User: The target is bacterial large ribosomal subunit protein uL23.

Target sequence: MKDYRDVIIRPIITEQSMKLNEEHNKVTFEVAKDTNKIEVRQAVENLFGVKVKKVNIMNTKPKKKRVGRYTGKVGGYKKAVVTLAEGNNIPLFASEEE

Starting nanobody, numbered sequentially along its chain: DVQLVESGGGLVQPGGSLRLSCAASGRTSDIMIMGWFRQAPGKEREFIGAIHVKYGETYYALSEKGRFTISRDNSKNTLYLQMNSLRPEDTAVYYCAALALNEAIGRYVLYWGQGTLVTVSS

The two are predicted to dock like this:
């Protein structure tokens, strides 16, 4: 069985992703290039103990990066926007509810 | 598994600066994200910002306006919060938090420090 830690690489935290979390209860992750919606749902549910409503997966294009006078490509990753079911959250992305 | 100890809190005048530290110990290799929260009297705990331990990416709450800087010393497993241009409204207990894998249950768990008090007053 595939290790869930091999599916979820890291959270992607930007101004946009934090706004999605606060307004729409969505959490954004970089995920393995060879994964799919089913594996991502299972990994998030098991690694964070939450229920997932929806998973949207997209591939991002590599960004060009200048190294001295040469331009190379950096990045290029699979991204998943995970919508959590109502009443679920993953901490550190929103204010703690009391 | 993971223990967090904040330090560096105290009394500071408005306009002043203060650097908070958070030393992590225990299974620190399981930490994915470390961050800072604060709680003023009578208010809910407020997210300030965090850093991804492996990649070094920092991010801040949408309400944060650039007075605070988060950094981390990987060799010491210590998270820092540099606070500048402090105002009385910044008076709060500041908490360090870490999102780390608890290997016994196979889930990420949020660990908290006990907090350090920052008072901004004349």
């Amino acid at each position: 069985m595939k290790d869930y830690r091999d599916v979820i690489i890291r959270p992607i935290i930007t101004e946009q992703s934090m706004k999605l979390n606060e307004e729409h209860n969505k959490v954004t992750f970089e995920v393995a290039k060879d994964t799919n919606k089913i594996e991502v749902r299972q990994a998030v549910e098991n690694l964070f103990g939450v229920k997932v409503k929806k998973v949207n997966i997209m591939n991002t294009k590599p960004k060009k990066k200048r190294v001295g006078r040469y331009t190379g490509k950096v990045g290029g990753y699979k991204k998943a926007v995970v919508t959590l079911a109502e009443g679920n959250n993953i901490p550190l992305f929103a204010s703690e509810e009391e | 598994d993971v223990q967090l100890v904040e330090s560096g809190g105290g009394l500071v005048q408005p306009g002043g600066s203060l650097r908070l530290s958070c030393a992590a110990s225990g299974r620190t290799s399981d930490i994915m994200i470390m961050g800072w929260f604060r709680q003023a009297p009578g208010k809910e705990r407020e997210f300030i910002g965090a850093i991804h331990v492996k990649y070094g990416e920092t991010y801040y709450a949408l309400s944060e306006k650039g007075r605070f800087t988060i950094s981390r010393d990987n060799s010491k497993n210590t998270l820092y919060l540099q606070m500048n241009s402090l105002r009385p409204e910044d008076t709060a207990v500041y908490y360090c938090a870490a999102l780390a894998l608890n290997e016994a249950i196979g889930r990420y768990v949020l660990y908290w420090g006990q907090g350090t008090l920052v008072t901004v007053s004349s």

Reply: Every structure and effect described here is a computed prediction, not a measurement.

User: In the binder's CDR3, Gly106 only grazes target Asn46 and Leu47. I only have budget for changes predicted to improve binding. Does G106K qualify?

Reply: It doesn't; predicted binding is flat. Lysine grazes the same two residues and seems to find no useful partner, although binder Met32 picks up target Phe48. The starting design remains the template.

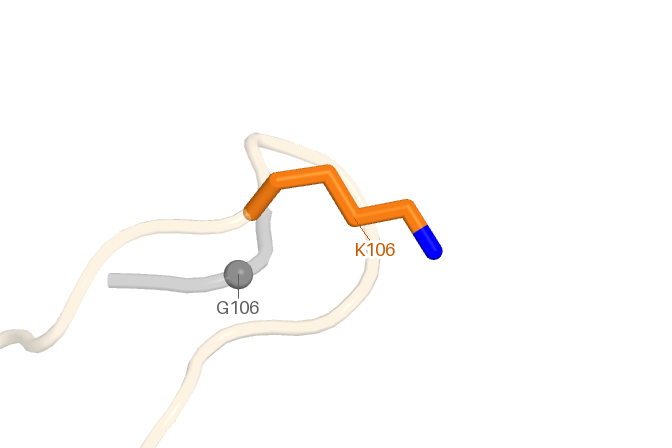
G106K, with the old side chain gray and the new one orange; target residues, blue in close-ups, are too distant to appear here. Each close-up shows one of several predicted models, with close polar atoms joined by dashes; the description keeps to bonds found in a majority of the models.

User: Binder Met32 in CDR1 rests on target Pro11, and Tyr59 in CDR2 on target Ile13. Is M32V with Y59L an upgrade or a downgrade?

Reply: A large predicted downgrade. The binder can't be placed reliably, so there are no new contacts to read. Both side chains shrink, which may weaken packing, but neither change can be blamed individually.

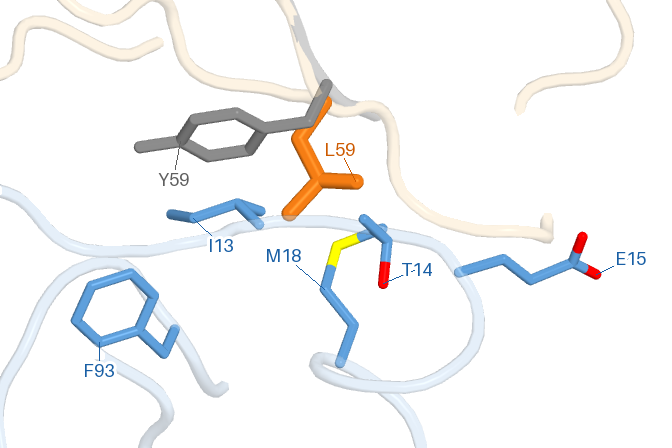
Y59L laid onto the template's pose, with target Ile13, Glu15 and Met18.

User: In CDR3, Ala97 has no stable target contact, while Arg107 lies against target Leu47 and Gly49. Is a design with A97F and R107I worse at binding than the template?

Reply: Yes, it is predicted to be far worse, and no dependable binding arrangement emerges. Phenylalanine may crowd its surroundings, or isoleucine may lack arginine's reach; this pair doesn't separate the two.

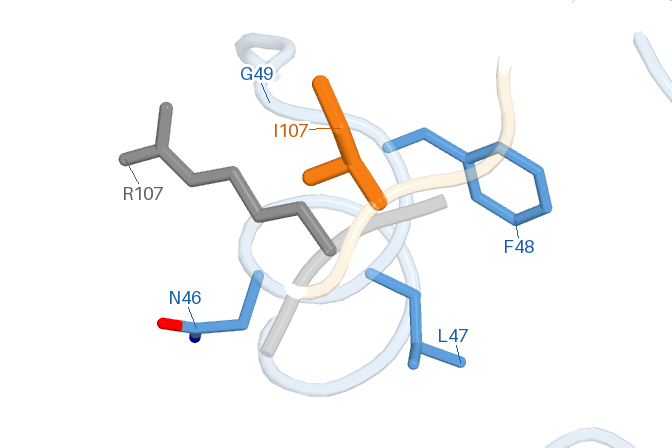
R107I with target Asn46, Leu47, Phe48 and Gly49.

User: His52 in CDR2 sits against target Arg10 and Pro11. Does H52E earn a place in my budget?

Reply: It does; predicted binding goes up. Glu52 lies against Arg10, whose positive charge plausibly suits an acid, though no salt bridge appears in this design. The binder also shifts: its Met32, Lys54 and Ala97 gain target Phe48, Ile9 and Phe93 respectively, while its Leu62 and Leu110 lose target Glu15 and Pro91. H52E joins the template.

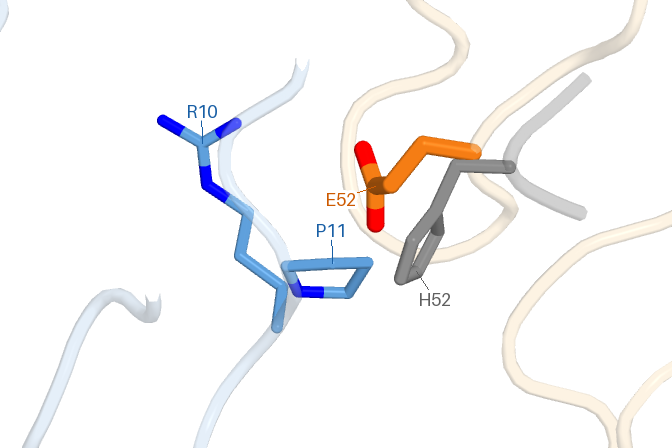
H52E with target Arg10 and Pro11.

User: Ile33 in CDR1 now touches target Pro11, Leu92 and Phe93, and binder Glu52 touches target Arg10. Is I33V with E52N a step up or down?

Reply: A step down in predicted binding. Val33 keeps only Leu92, and Asn52 merely brushes Arg10 and Pro11. The binder's framework residues Phe37 and Phe47 trade Phe93 for Leu92. Losing the charge beside Arg10 is a plausible cause, though this design alone can't establish it.

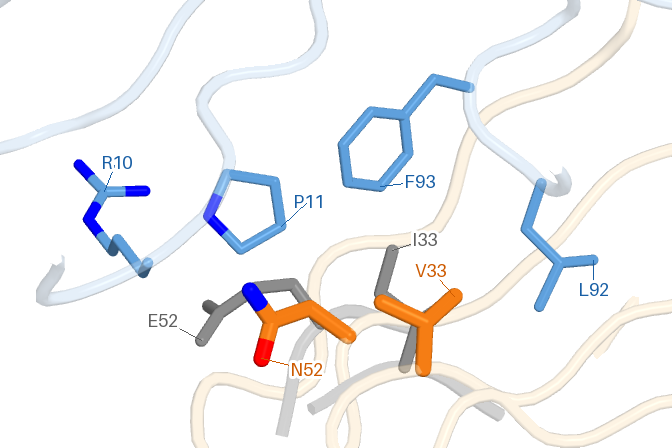
I33V and E52N with target Arg10, Pro11, Leu92 and Phe93.

User: Binder Gly106 still just skims target Asn46 and Leu47. With Glu52 in place, is G106K worse than the template?

Reply: No, it is predicted to be equivalent. Lysine skims the same pair, suggesting that this position is too peripheral for the added length and charge to matter. Glycine stays.

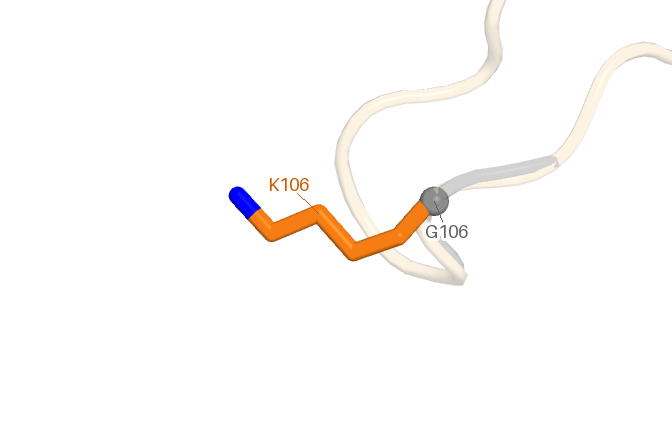
G106K on the Glu52 template, with no target residue near enough to draw.

User: Leu99 in CDR3 lightly touches target Phe48, Pro91, Leu92 and Phe93. Does L99M qualify as an improvement?

Reply: It doesn't; predicted binding goes down. Methionine makes fuller contact with Phe48, Pro91 and Leu92, so the contacts don't explain the loss. Its more flexible chain may support the loop less well than leucine.

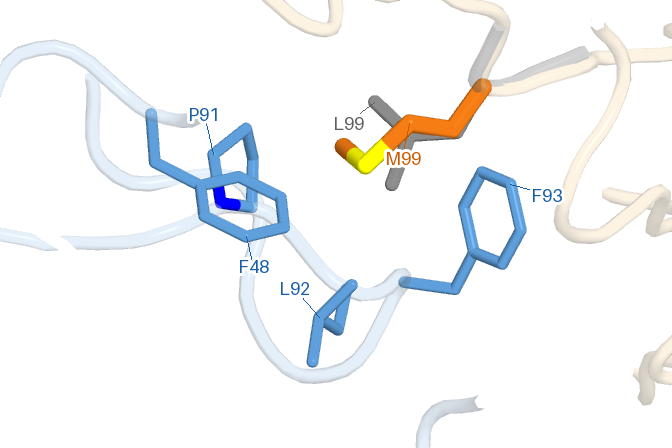
L99M with target Phe48, Pro91, Leu92 and Phe93.

User: Tyr55 in CDR2 leans on target Arg10, and Leu101 in CDR3 on target Arg5. Is Y55E with L101E an upgrade or a downgrade?

Reply: A predicted downgrade. Both glutamates keep those contacts, and Glu101 forms a salt bridge with Arg5, but binder Glu103 loses its own bridge to that arginine. The design may simply exchange one charge pair for another while giving up hydrophobic surface. Neither change is isolated here.

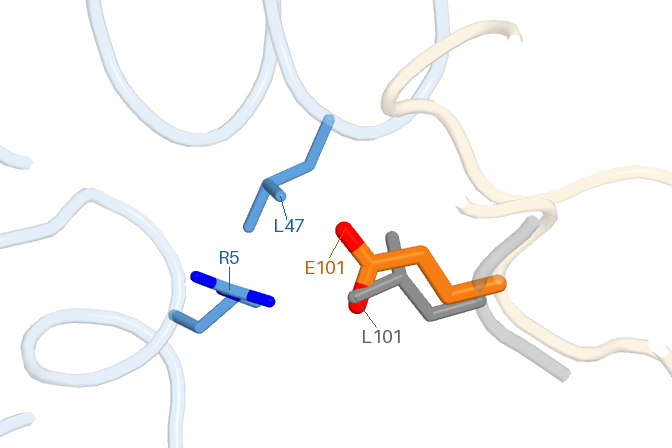
L101E with target Arg5 and Leu47.

User: Binder Ile33 contacts target Pro11, Leu92 and Phe93, overlapping the patch that binder Leu99 brushes. Is I33F with L99M worse than the template?

Reply: Yes, predicted binding is far worse. The binder shifts, leaving Phe33 on Leu92 alone and Met99 scarcely reaching target Pro91. Since L99M alone costs less, the bulky ring at 33 probably adds to the damage.

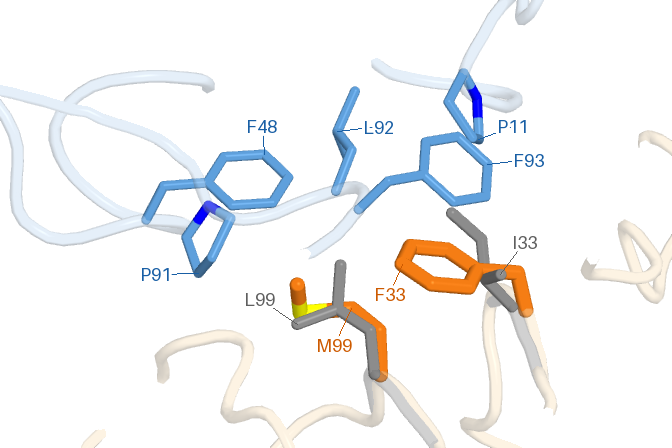
I33F and L99M with target Pro11, Phe48, Pro91, Leu92 and Phe93.

User: L99D replaces the binder leucine that skims target Phe48, Pro91, Leu92 and Phe93. Is it worth my budget?

Reply: It isn't; predicted binding falls sharply, and the binder has no reliable placement. A likely reason is that aspartate would have to shed water beside a hydrophobic patch that offers its charge no partner.

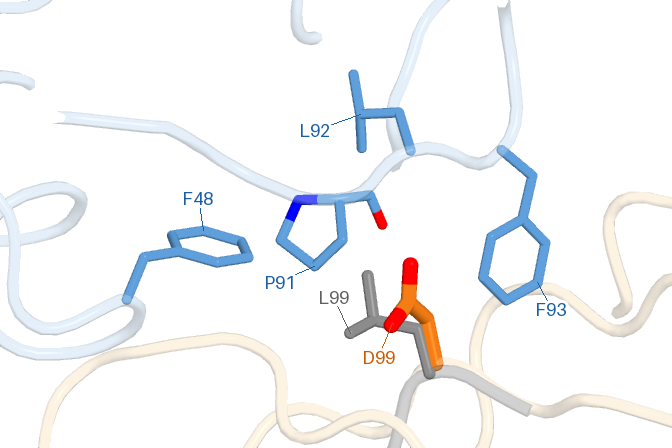
L99D laid onto the template's pose, with target Phe48, Pro91, Leu92 and Phe93.

User: L99W puts a large aromatic ring where leucine lightly meets that same patch. Upgrade or downgrade?

Reply: A downgrade, as modelled. Tryptophan settles against target Pro91 and Phe93, and binder Tyr59 gains target Glu15, but binder Ile33 loses target Leu92. The ring may win its contacts at the expense of neighboring packing.

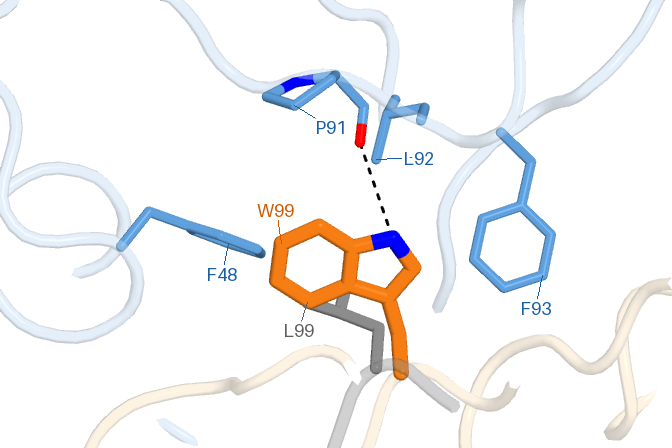
L99W with target Phe48, Pro91, Leu92 and Phe93.

User: L99I keeps the size of the leucine bordering those four target residues but moves its branch. Is it worse than the template?

Reply: Yes, it is predicted to be worse. Isoleucine contacts only target Phe93. Together with methionine and tryptophan, this suggests that hydrophobicity isn't enough and leucine's particular shape matters. Leu99 stays.

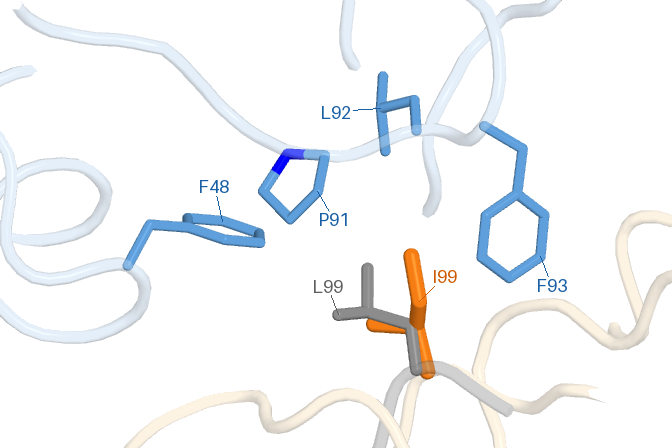
L99I with target Phe48, Pro91, Leu92 and Phe93.

User: I33V alone trims the binder side chain touching target Pro11, Leu92 and Phe93. Does it qualify for my budget?

Reply: It doesn't; expected binding is flat, so Ile33 stays. Valine keeps only Leu92. Binder Phe37, Phe47 and Ala97 lose Phe93, but binder Phe37 and Leu110 gain Leu92, and Leu110 also gains target Pro91, which may compensate. This points to E52N as the likely liability when the two are paired.

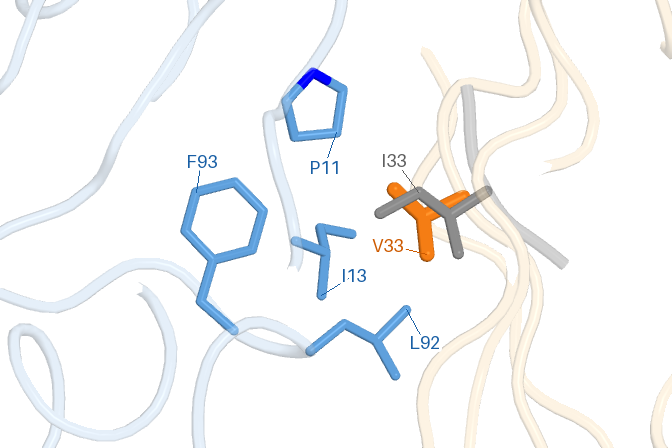
I33V with target Pro11, Ile13, Leu92 and Phe93.

User: Binder Met32 touches target Pro11 and Phe48, and Ala50 in CDR2 touches target Phe93. Is M32L with A50V an upgrade or a downgrade?

Reply: A predicted upgrade, and both changes enter the template. Leu32 and Val50 keep the same partners. Binder Glu57 now rests on target Ile13 and hydrogen-bonds to its backbone, binder Tyr59 moves from Ile13 to target Glu15, and binder Ile33 loses Pro11. The branched side chains may fit these hydrophobic surfaces more snugly, though the credit can't be divided.

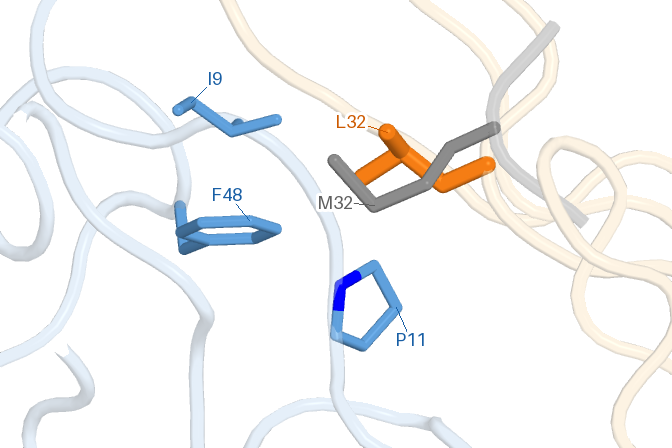
M32L with target Ile9, Pro11 and Phe48.

User: Binder Leu32 now lies against target Pro11 and Phe48. Is L32G worse than this template?

Reply: Yes, predicted binding is weaker. Glycine makes no lasting contact with the target. Removing the side chain probably leaves a hydrophobic gap and may also loosen CDR1.

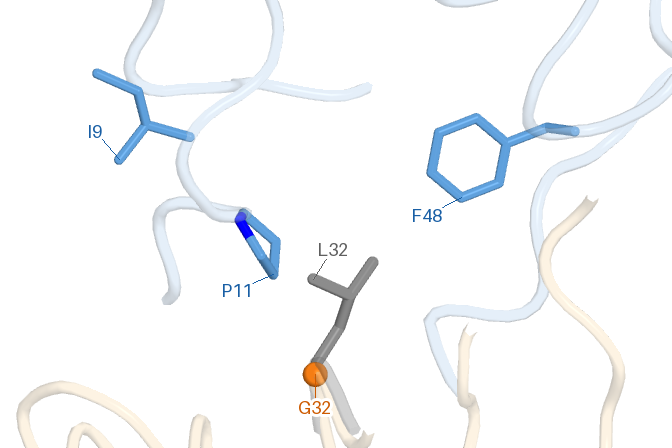
L32G with target Ile9, Pro11 and Phe48.

User: Binder Glu52 now touches target Arg10, Pro11 and Ile13, with a salt bridge to Arg10, while binder Leu101 rests on target Arg5. Does E52H with L101Y make my budget?

Reply: It doesn't; computed binding goes down. His52 keeps Arg10 and Pro11 but has no salt bridge, and Tyr101 adds target Leu47 to Arg5. Binder Glu57 loses its hydrogen bond to Ile13, and binder Leu32 loses target Phe48. Given the earlier result for H52E, the missing acid is a likely cause, leaving tyrosine's own effect unknown.

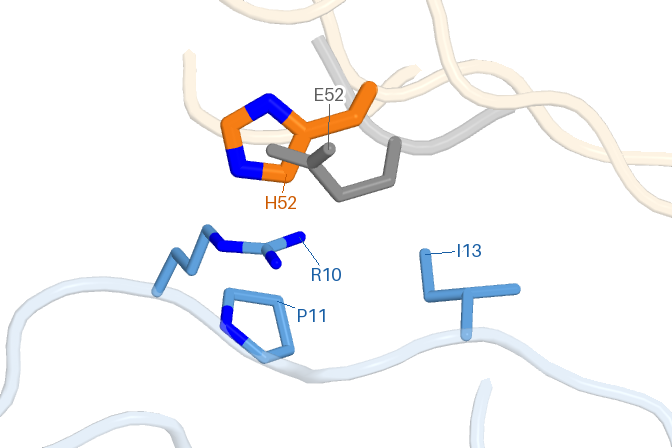
E52H with target Arg10, Pro11 and Ile13.

User: L101F changes only the binder leucine resting on target Arg5. Is that a step up or down?

Reply: A step up in predicted binding, and L101F joins the template. Phe101 reaches both Arg5 and target Leu47. Binder Asp30 gains a salt bridge to Arg5 and binder Tyr108 also meets that arginine, though binder Glu57 loses its packing against target Ile13. An aromatic face plausibly suits arginine's flat, charged group while also covering the leucine.

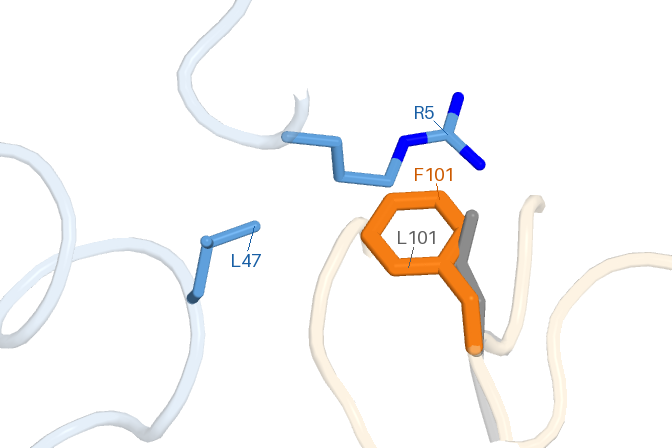
L101F with target Arg5 and Leu47.

User: Binder Val50 touches target Phe93, and binder Glu52 bridges to target Arg10 while lying against it, Pro11 and Ile13. Is V50A with E52D worse than the template?

Reply: Yes, it is predicted to be worse. Ala50 still meets Phe93, and Asp52 keeps the salt bridge but none of the packing. Binder Asp30, Leu32 and Glu57 lose their links to target Arg5, Phe48 and Ile13 respectively, although binder Ile33 regains Pro11 and binder Tyr55 hydrogen-bonds to target Glu30. The shorter side chains probably fill the interface less well, and either could be responsible.

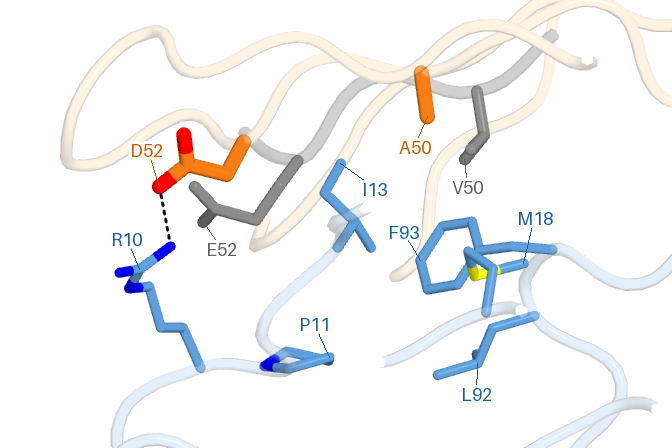
V50A and E52D with target Arg10, Pro11, Ile13 and Phe93.

User: Glu57 in CDR2 forms a salt bridge with target Arg10 and a hydrogen bond to the backbone of target Ile13. Does E57D qualify as an improvement?

Reply: It doesn't; predicted binding is about level. Aspartate keeps the salt bridge and loses the hydrogen bond, while binder Tyr59 gains target Ala94. The charge may matter more here than the reach. Glu57 stays.

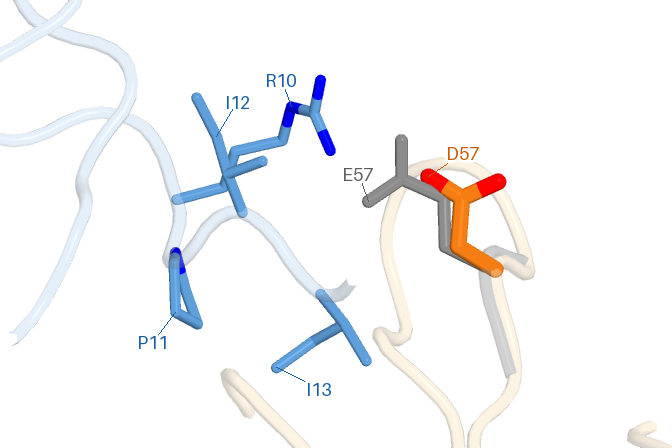
E57D with target Arg10, Pro11, Ile12 and Ile13.

User: Which design comes out best, and what does this target want from a binder?

Reply: The best carries M32L, A50V, H52E and L101F. It is predicted to bind far better than the starting nanobody, with a confidently modelled interface.

Its sequence: DVQLVESGGGLVQPGGSLRLSCAASGRTSDILIMGWFRQAPGKEREFIGVIEVKYGETYYALSEKGRFTISRDNSKNTLYLQMNSLRPEDTAVYYCAALAFNEAIGRYVLYWGQGTLVTVSS

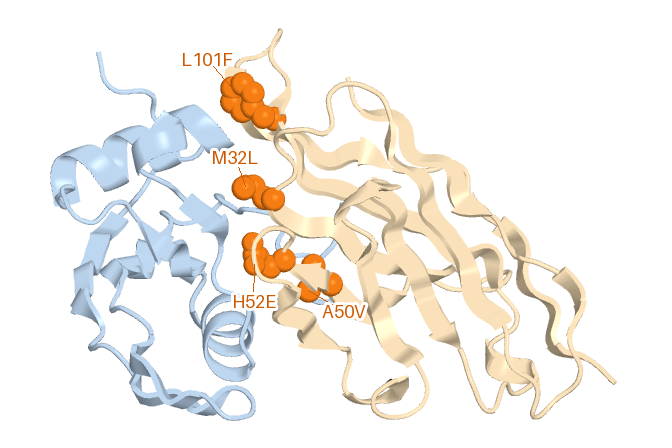
The final complex, with the target pale blue, the binder pale orange and side chains that differ from the start as orange spheres.

The predictions favor acids at binder positions 52 and 57, both paired with target Arg10. Glutamate is the best-supported choice at 52, where it also reaches target Pro11 and Ile13, while either acid serves at 57. Around target Arg5 and Leu47, they favor aromatic packing from binder Phe101 and Tyr108, supported by a salt bridge from binder Asp30 to Arg5 and a backbone hydrogen bond between Tyr108 and Leu47.

On the target's hydrophobic surfaces, they favor moderately sized nonpolar side chains. Binder Leu32 covers target Pro11 and Phe48, while binder Ile33, Val50, Ala97 and Leu110 join framework Phe37 and Phe47 around target Phe93. Valine is tolerated at 33, and leucine beats every alternative tried at 99 despite its light contact.

The predictions argue against glycine at 32 and especially aspartate at 99. They also disfavor removing the acid at 52, placing phenylalanine at 33, and the pairs M32V with Y59L, A97F with R107I, and Y55E with L101E. An extra contact or salt bridge does not by itself ensure better predicted binding, so check what the neighboring residues give up.